# Side-chain swaps in a minibinder against a methyltransferase type 11 domain-containing protein

The target was a methyltransferase type 11 domain-containing protein from Pseudomonadota.

Target sequence: MSVRKNIVSSWTQSLSRGQQPDHADLRDHLLIVHRDHPGFTESCAMRCRDKSGRNSYEVLADVVDPARVSRVLDLACGSGALLEICNRRCGPNAELTGVDMSAEELALAEQRGLHPTTKLYEGISQDLNFIVDGSFDVVLCHWALTLMDQVSGVLGEVKRVLKPDGVFAAVVDGDPATAPGYSEIHELIYNVVRREQPRFGEIDLGDPRVRTGQALKQLAAKSFEGAQVDIEPLVFDLHAFPDVLAREAAGFFYASFMLSPPAHCQMLKELEALFAEQRQADRSRFALPVNRLVIRQ

Starting binder sequence: VKVRNVYTVPRSASPGLIRAIFDALRELGLEPLDATNKGPDDRIYIRVEFDVDPATEEEQARIDRIQRAALDVVERLARAA

This is the structural model for those sequences.
């Protein structure tokens, strides 16, 4: 049982000095979070399910036809959860490639028993110069666009590496109004963080155009002229005891890694109390709002 | 940029077999990083990496050839043991 460590990065140091962190600071912060806590979002993402019983990885994997031979790229693949689902679902019909900037996430992906032809690259989504034009039938991106700077550049690289009839699919944060209770959980976590970092939340983590369906659709349409761009709002739920939900919610938000151990413990107590107020038949609901982007050329 | 690959062999593989596999992989230009049994099954996971140049069709073909050759030699050595 490891004691949770608060993150110190060039991002947190800039905030402490009253300065504006830049994109390099954000990248440093994300690398450190993933170095110290590899795979941290997987539990929540795997456990939360939509109305059809699919988790957020499965709704992306669904765009890959398991009966068709396909080259599939998982962009910002992290711990390889989506790669593993594609591997099981498609078998030898899917030739898999993953890209992630974190060596520690890739180390987890390497332990999944993926097909030996799987390629894993330590790289950034903004520069895929190690991938030939028109290489992939499908590019997938699970909950990572929200944190990327220069998303137009990322979409440009996605378009470049896709075959002319290829598909891009991604999940990103959706409208909080579609997920009952989400705004209260988000505000609780951010308020606890602000007790130690008063300027937290004043500065965007990544590209704000990803955070609304309308702006994301416009961005995608501009990057993929003539393509069919679909944004599907989804809600992923976990129903469990309040203490379980508190841990899953705390483990899902990047903001929670900025907390000292005493503040993190206090956040868990406050989250559990919030979920307990919403309890029905001894269980509560943690609901995550998502937009699924699908671009078909 | 580095590409990483993973090969598996039965957990019963001897240290001598693992060493022979490492040597064969090095002859192909791959750098063995470790061999562990920390995966989800009862197998040894051999992690390797190698450097890749910016993409050309020739470099992509090189990567595919190395990957295929590595898979073939690992399977051959494990089967022979």
């Amino acid at each position: 049982m490891s004691v949770r460590k608060n993150i110190v990065s060039s991002w947190t140091q800039s905030l402490s000095r009253g300065q504006q962190p830049d994109h390099a600071d954000l990248r440093d912060h994300l690398l450190i979070v993933h170095r110290d806590h590899p795979g941290f979002t997987e539990s929540c993402a795997m456990r939360c399910r939509d109305k059809s019983g699919r988790n957020s990885y499965e709704v992306l994997a669904d765009v890959v036809d398991p009966a068709r031979v396909s080259r599939v790229l998982d962009l910002a693949c992290g711990s390889g959860a989506l790669l593993e689902i594609c591997n099981r679902r498609c078998g030898p019909n899917a030739e898999l490639t993953g890209v992630d900037m974190s060596a520690e996430e890739l180390a987890l992906a390497e332990q999944r028993g993926l097909h030996p032809t799987t390629k894993l690259y330590e790289g950034i989504s903004q520069d895929l110069n190690f991938i030939v034009d028109g290489s992939f039938d499908v590019v997938l991106c699970h909950w990572a666009l929200t944190l990327m700077d220069q998303v137009s550049g990322v979409l440009g690289e996605v378009k470049r590496v896709l075959k002319p009839d290829g598909v891009f699919a991604a999940v990103v944060d959706g409208d909080p109004a579609t997920a009952p209770g989400y705004s209260e959980i988000h505000e609780l976590i951010y308020n606890v963080v602000r007790r130690e970092q008063p300027r937290f939340g004043e500065i965007d983590l990544g590209d704000p155009r990803v955070r609304t369906g309308q702006a994301l659709k416009q961005l995608a349409a501009k990057s993929f002229e003539g393509a069919q761009v679909d944004i599907e709002p989804l809600v992923f739920d976990l129903h469990a005891f309040p203490d379980v939900l508190a841990r899953e919610a705390a483990g899902f938000f990047y903001a929670s890694f900025m907390l000292s151990p005493p503040a993190h413990c206090q956040m868990l107590k406050e989250l559990e109390a919030l979920f307990a107020e919403q309890r029905q038949a001894d269980r509560s609901r943690f609901a995550l709002p998502v937009n699924r982007l699908v671009i078909r050329q | 940029v580095k590409v990483r690959n993973v090969y598996t062999v039965p957990r019963s593989a001897s240290p001598g077999l693992i060493r022979a596999i490492f040597d064969a992989l090095r002859e192909l230009g791959l750098e063995p990083l470790d061999a562990t049994n920390k995966g989800p099954d009862d197998r040894i996971y051999i992690r390797v990496e190698f450097d890749v140049d910016p993409a050309t069709e020739e470099e992509q073909a090189r990567i595919d050839r190395i990957q295929r050759a590595a898979l073939d030699v690992v399977e051959r050595l494990a089967r022979a043991a």

All structures and binding outcomes described here were computed predictions, not measurements.

## 1. I63A+Q67F

The starting binder served as the first reference, meaning the best design so far. In its second helix, Ile63 and Gln67 both lay against target Lys119, and Gln67 also hydrogen-bonded to it. Relative to the reference, I63A+Q67F was predicted to be detrimental to binding.

The variant could not be placed reliably on the target and was dropped. Alanine offers less packing surface and phenylalanine lacks a hydrogen-bonding amide, so either swap may have loosened the hold on Lys119.

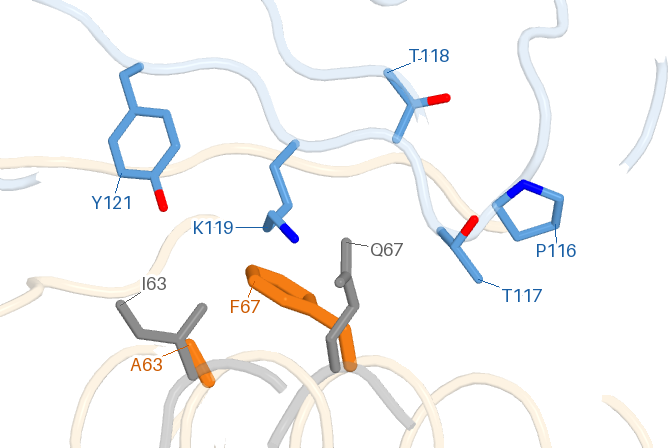
Binder swaps I63A and Q67F near target Lys119 and Tyr121, with old side chains gray, new ones orange and target residues blue. Here and below, any dashes link polar atoms that lie close in one sampled model; a bond that most other predictions lack is treated as absent in the text.

## 2. E57D+D64Q+Q67L

On the same helix, binder Glu57 grazed target Val132. Binder Asp64 sat near the like-charged target Glu95 and formed a salt bridge with Lys119, the partner of binder Gln67. With E57D+D64Q+Q67L, predicted affinity was greatly diminished versus the reference.

No dependable bound structure emerged. Neutralizing Asp64 would remove its salt bridge, a plausible cause that was not tested alone.

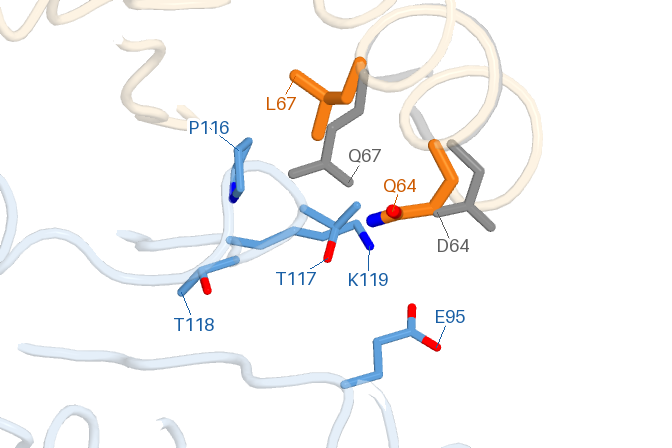
D64Q and Q67L, overlaid on the reference pose, near target Glu95 and Lys119.

## 3. K38N+R47Q+A55F

Binder Lys38 brushed target Gln111, while Arg47, in the binder's third strand, packed and formed a salt bridge with target Glu110. Binder loop residue Ala55 nestled against target Phe130, Ile131 and Val132 and shared a backbone hydrogen bond with Asn129. The binder bearing K38N+R47Q+A55F was predicted to engage the target far less tightly than the reference did.

Its placement was too uncertain to assign contacts. Loss of the charge pair, crowding by the phenyl ring, or both could have been responsible.

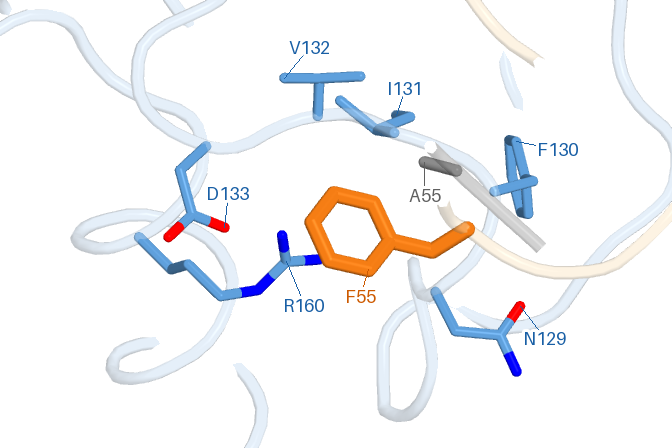
A55F beside target Asn129, Phe130, Ile131 and Val132.

## 4. P54D+Q67L

Binder loop residue Pro54 made only marginal contact with target Asn129, whereas Gln67 packed and hydrogen-bonded with target Lys119. Relative to the reference, P54D+Q67L did not appreciably alter the predicted association, and it was not adopted.

Asp54 remained marginal, and Leu67 kept the packing without the hydrogen bond. Binder Asn5 gained a hydrogen bond to the target Pro116 backbone, while binder Val3 lost its packing against Lys119. The Gln67 amide thus appeared dispensable in this setting, suggesting that Q67L alone did not explain the loss in variant 2.

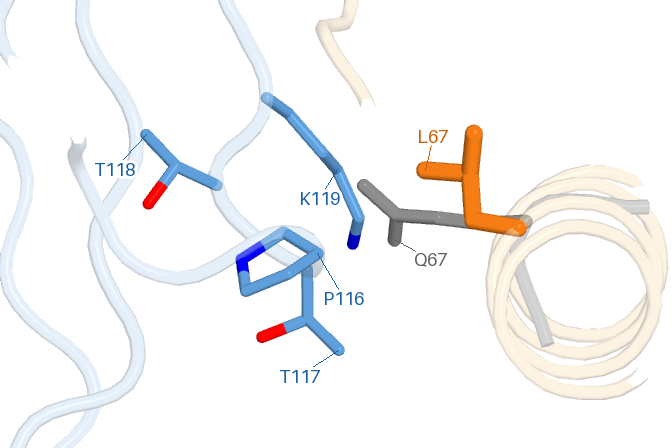
Q67L beside target Pro116 through Lys119.

## 5. V1S+A55K+T56I

Binder Val1 rested on target Phe130, Ala55 fitted against the target's Asn129–Val132 loop, and Thr56 skimmed Val132 of that loop. In predicted binding, V1S+A55K+T56I versus the reference gave a large advantage to the reference.

The model found no convincing complex. A polar serine and a long, charged lysine probably suited this hydrophobic patch poorly, although the three swaps were not separated.

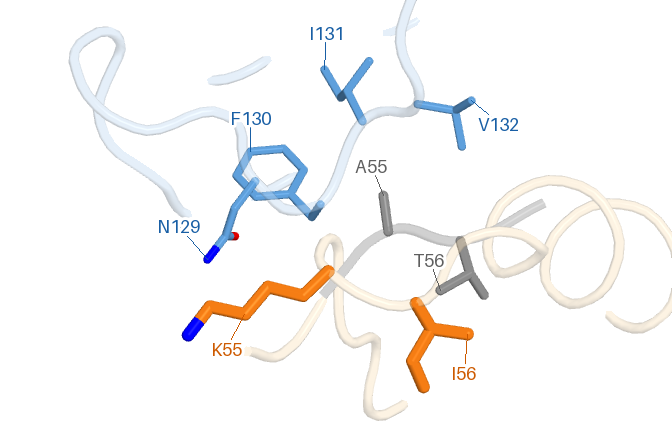
A55K and T56I, overlaid on the reference pose, beside target Asn129 through Val132.

## 6. K2R+G39S+A55I

Binder Lys2 lightly touched target Leu120, Tyr121 and Glu122, and binder Gly39 just reached target Gln111. Only Ala55, against the target's Asn129–Val132 loop, was closely engaged. Modeling suggested that, upon K2R+G39S+A55I, the binder lost affinity relative to the reference.

The bound arrangement was again uncertain. Aromatic, charged and branched replacements for Ala55 had all accompanied losses, hinting at limited room there, though each came with other swaps.

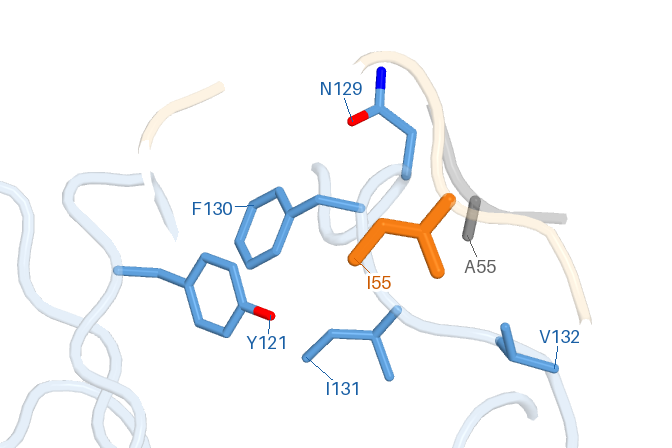
A55I near target Tyr121 and Asn129 through Val132.

## 7. D53R+I63V+V73L

Binder Asp53, in a loop, and Val73, in the second helix, had no stable target contacts, while Ile63 leaned on target Lys119. D53R+I63V+V73L was predicted to be beneficial for binding relative to the reference, and the variant became the new reference.

Arg53 grazed target Phe130, Val63 lightly touched Lys119 and Tyr121, and Leu73 stayed out of contact. Binder Val52 gained packing against Tyr121, and binder Asp64 was no longer close to target Glu95. Better packing and less repulsion may have helped, but no single swap could be credited.

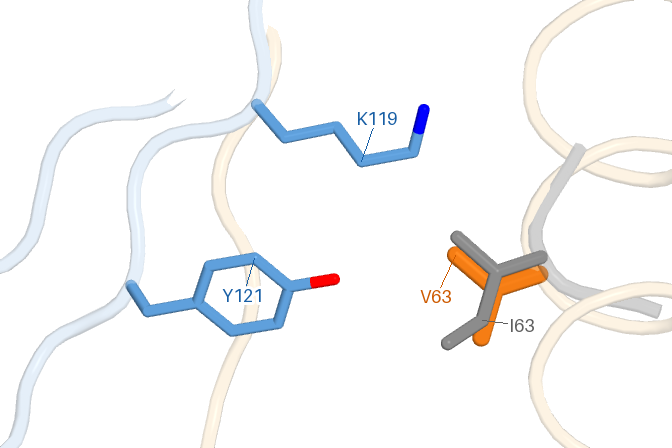
I63V beside target Lys119 and Tyr121.

## 8. N5F

Asn5, in the binder's first strand, hydrogen-bonded to the backbone of target Thr118. With N5F, predicted affinity was greatly improved over the reference, and the swap was carried forward.

Phe5 packed against target Lys119. Binder Gln67 gained hydrogen bonds to the backbones of target Pro116 and Thr117 and packed against the latter, while the contact between binder Val52 and target Tyr121 disappeared. Lysine has a long hydrocarbon stem that an aromatic ring can cover. That packing, together with the closer fit of Gln67, probably outweighed the loss of the asparagine's hydrogen bond.

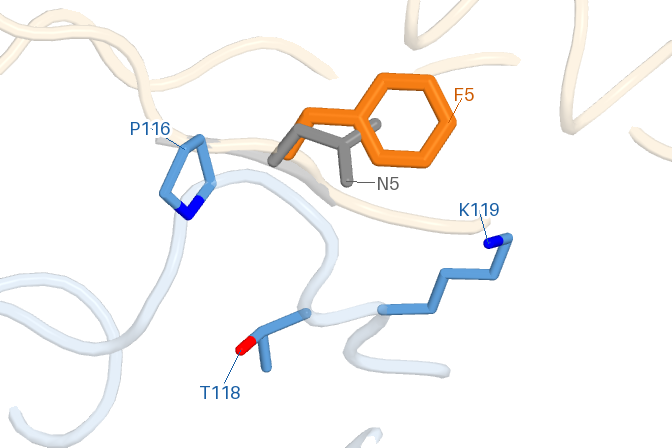
N5F beside target Pro116, Thr118 and Lys119.

## 9. P54L+V63Q

In the updated reference, binder Pro54 brushed target Asn129 and Val63 packed against target Lys119. The binder bearing P54L+V63Q was expected to engage the target less tightly than the reference did.

Leu54 made no lasting contact. Gln63 hydrogen-bonded to target Tyr121, and binder Asp64 gained a salt bridge with target Arg71. However, binder Ala55 lost its backbone bond to Asn129, and binder Arg4 no longer packed against target Leu106. The new polar contacts apparently did not compensate for the disturbed fit.

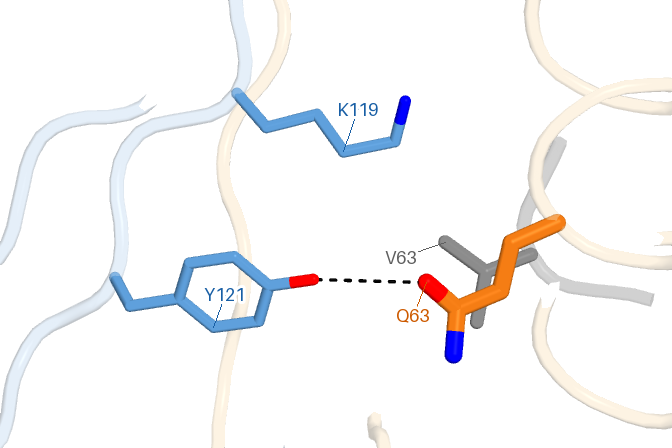
V63Q beside target Lys119 and Tyr121.

## 10. E49L

Glu49, in the binder's third strand, had no persistent partner on the target. Relative to the reference, E49L left the computed association essentially unaltered and was not kept.

Leu49 found no partner either, which probably explained why removing the charge mattered so little.

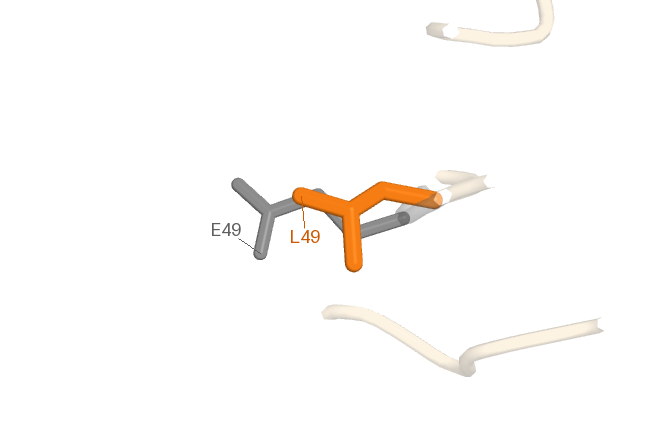
E49L, with no target residue near enough to be drawn.

## 11. V6P+G39V+E57M

Binder Val6 lay against target Glu110, while Gly39 and Glu57 only skimmed target Gln111 and Val132, respectively. In predicted binding, V6P+G39V+E57M versus the reference was roughly a tie, so the reference stood.

Pro6 packed against target Pro116 and Thr118, Met57 packed against Val132, and Val39 had no stable contact. Binder Arg4, Tyr7 and Val52 gained contacts with target Ala103, Pro116 and Tyr121, respectively, but binder Pro40 and Tyr45 lost packing against target Arg112 and Gly113. These gains and losses may have canceled.

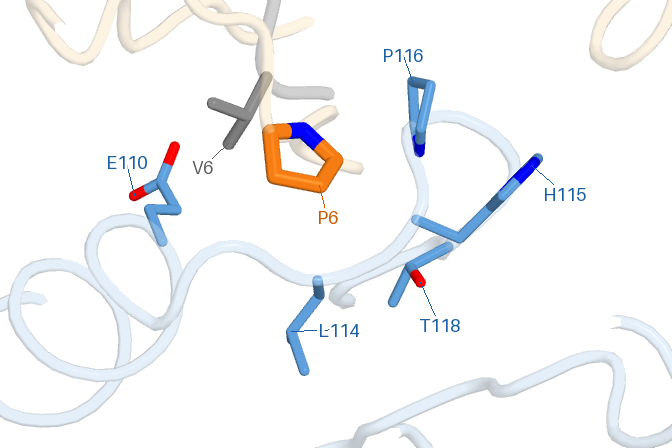
V6P near target Glu110, Pro116 and Thr118.

## 12. V3F+Q67L+L73S

Binder Val3 rested on target Lys119 and Tyr121, and Leu73 had no regular partner. Binder Gln67 now hydrogen-bonded to Lys119 and the backbones of target Pro116, Thr117 and Thr118. Modeling suggested that, upon V3F+Q67L+L73S, the binder lost much affinity relative to the reference.

Phe3 kept the same partners and Ser73 had none, but Leu67 merely grazed Lys119. Binder Val1 gained packing against Tyr121, while binder Pro40 and Val63 lost theirs against target Arg112 and Lys119. Q67L had been tolerated in variant 4, before N5F extended the glutamine's hydrogen bonding, so it probably cost more here. The other swaps may also have contributed.

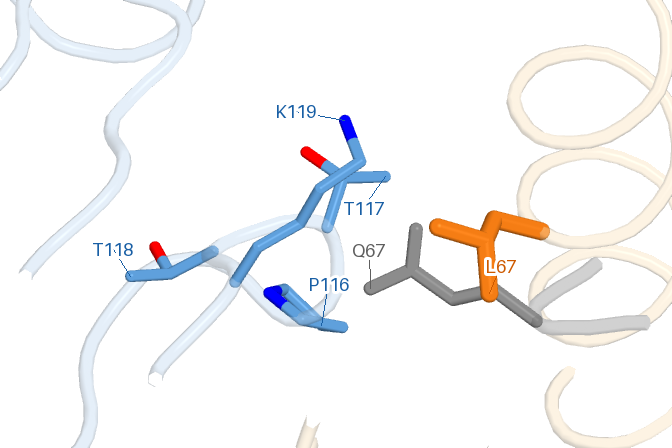
Q67L near target Pro116, Thr117, Thr118 and Lys119.

## 13. R4L+T36Q+Q60E

Binder Arg4 formed salt bridges with target Glu110 and Glu122, packed against Ala103, Leu106, Glu110 and Leu120, and shared a backbone hydrogen bond with Leu120. Binder Thr36 lacked stable contacts, and Gln60 brushed target Lys119, Tyr121, Phe130 and Val132. R4L+T36Q+Q60E was predicted to be strongly detrimental to binding relative to the reference.

Leu4 preserved the backbone bond and most of the packing, but neither salt bridge. Gln36 hydrogen-bonded to target Gln111, and Glu60 paired with target Arg71 and packed against Val132. The missing positive charge between the target's glutamates was the likeliest cause, although R4L was not isolated.

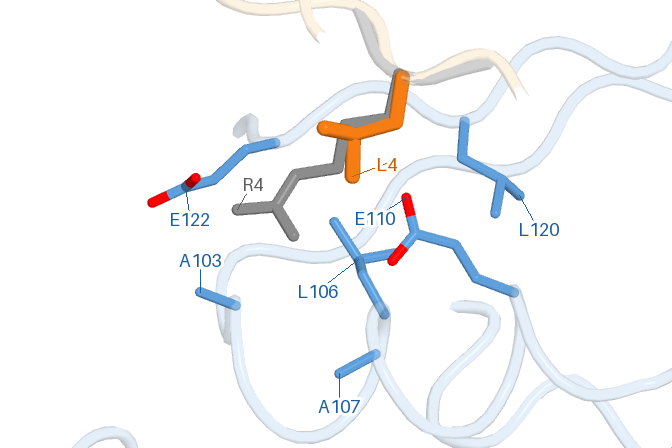
R4L among target Leu106, Glu110, Leu120 and Glu122.

## 14. T36N+R68Q

Neither Thr36, in the binder's second strand, nor Arg68, in its second helix, touched the target consistently. Relative to the reference, T36N+R68Q strengthened the predicted association, and both swaps were kept.

Neither new residue made a stable contact, and binder Tyr45 lost its packing against target Gln111. The contacts did not explain the gain.

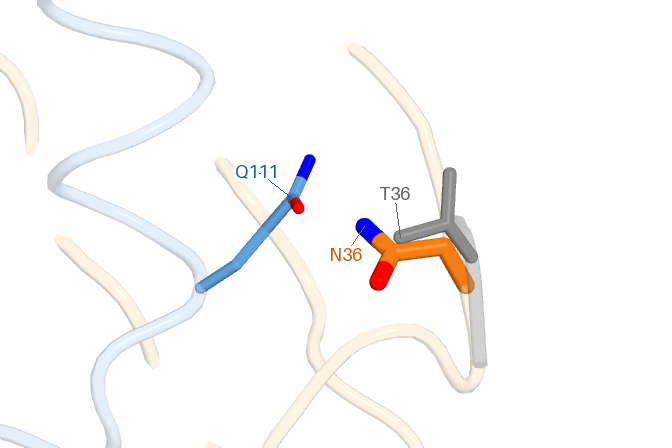
T36N near target Gln111.

## Final design and target preferences

Variant 14 was the best overall, carrying N5F+T36N+D53R+I63V+R68Q+V73L. It was predicted to bind far better than the starting design, and its interface was modeled with confidence.

Final binder sequence: VKVRFVYTVPRSASPGLIRAIFDALRELGLEPLDANNKGPDDRIYIRVEFDVRPATEEEQARVDRIQQAALDLVERLARAA

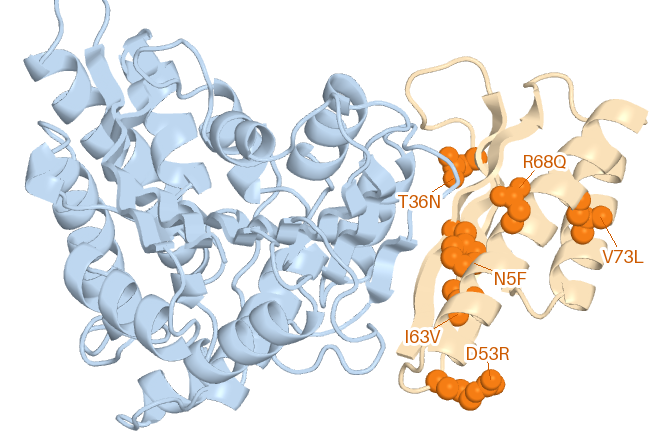
The final complex, with the target pale blue, the binder pale orange and side chains differing from the start shown as orange spheres.

The predictions favored a first binder strand paired with the backbone of target Leu120 and Glu122, with positive charge at Arg4 and Arg47 facing target Glu110 and, for Arg4, Glu122 as well. Around target Lys119, they favored an aromatic ring at binder position 5, the only swap shown to help on its own. Alongside it sat compact hydrophobic residues at positions 3 and 63, an acid at 64, and a glutamine at 67 that bonded to the target's Pro116–Thr118 backbone. The target's hydrophobic Phe130–Val132 patch appeared best matched by binder Val1 and a small Ala55.

Judging from combined swaps, the predictions disfavored enlarging Ala55, neutralizing Arg4, Arg47 or Asp64, placing alanine or glutamine at position 63, and removing the Gln67 amide once its wider network had formed. Extra contacts elsewhere brought no predicted advantage when these central ones were lost.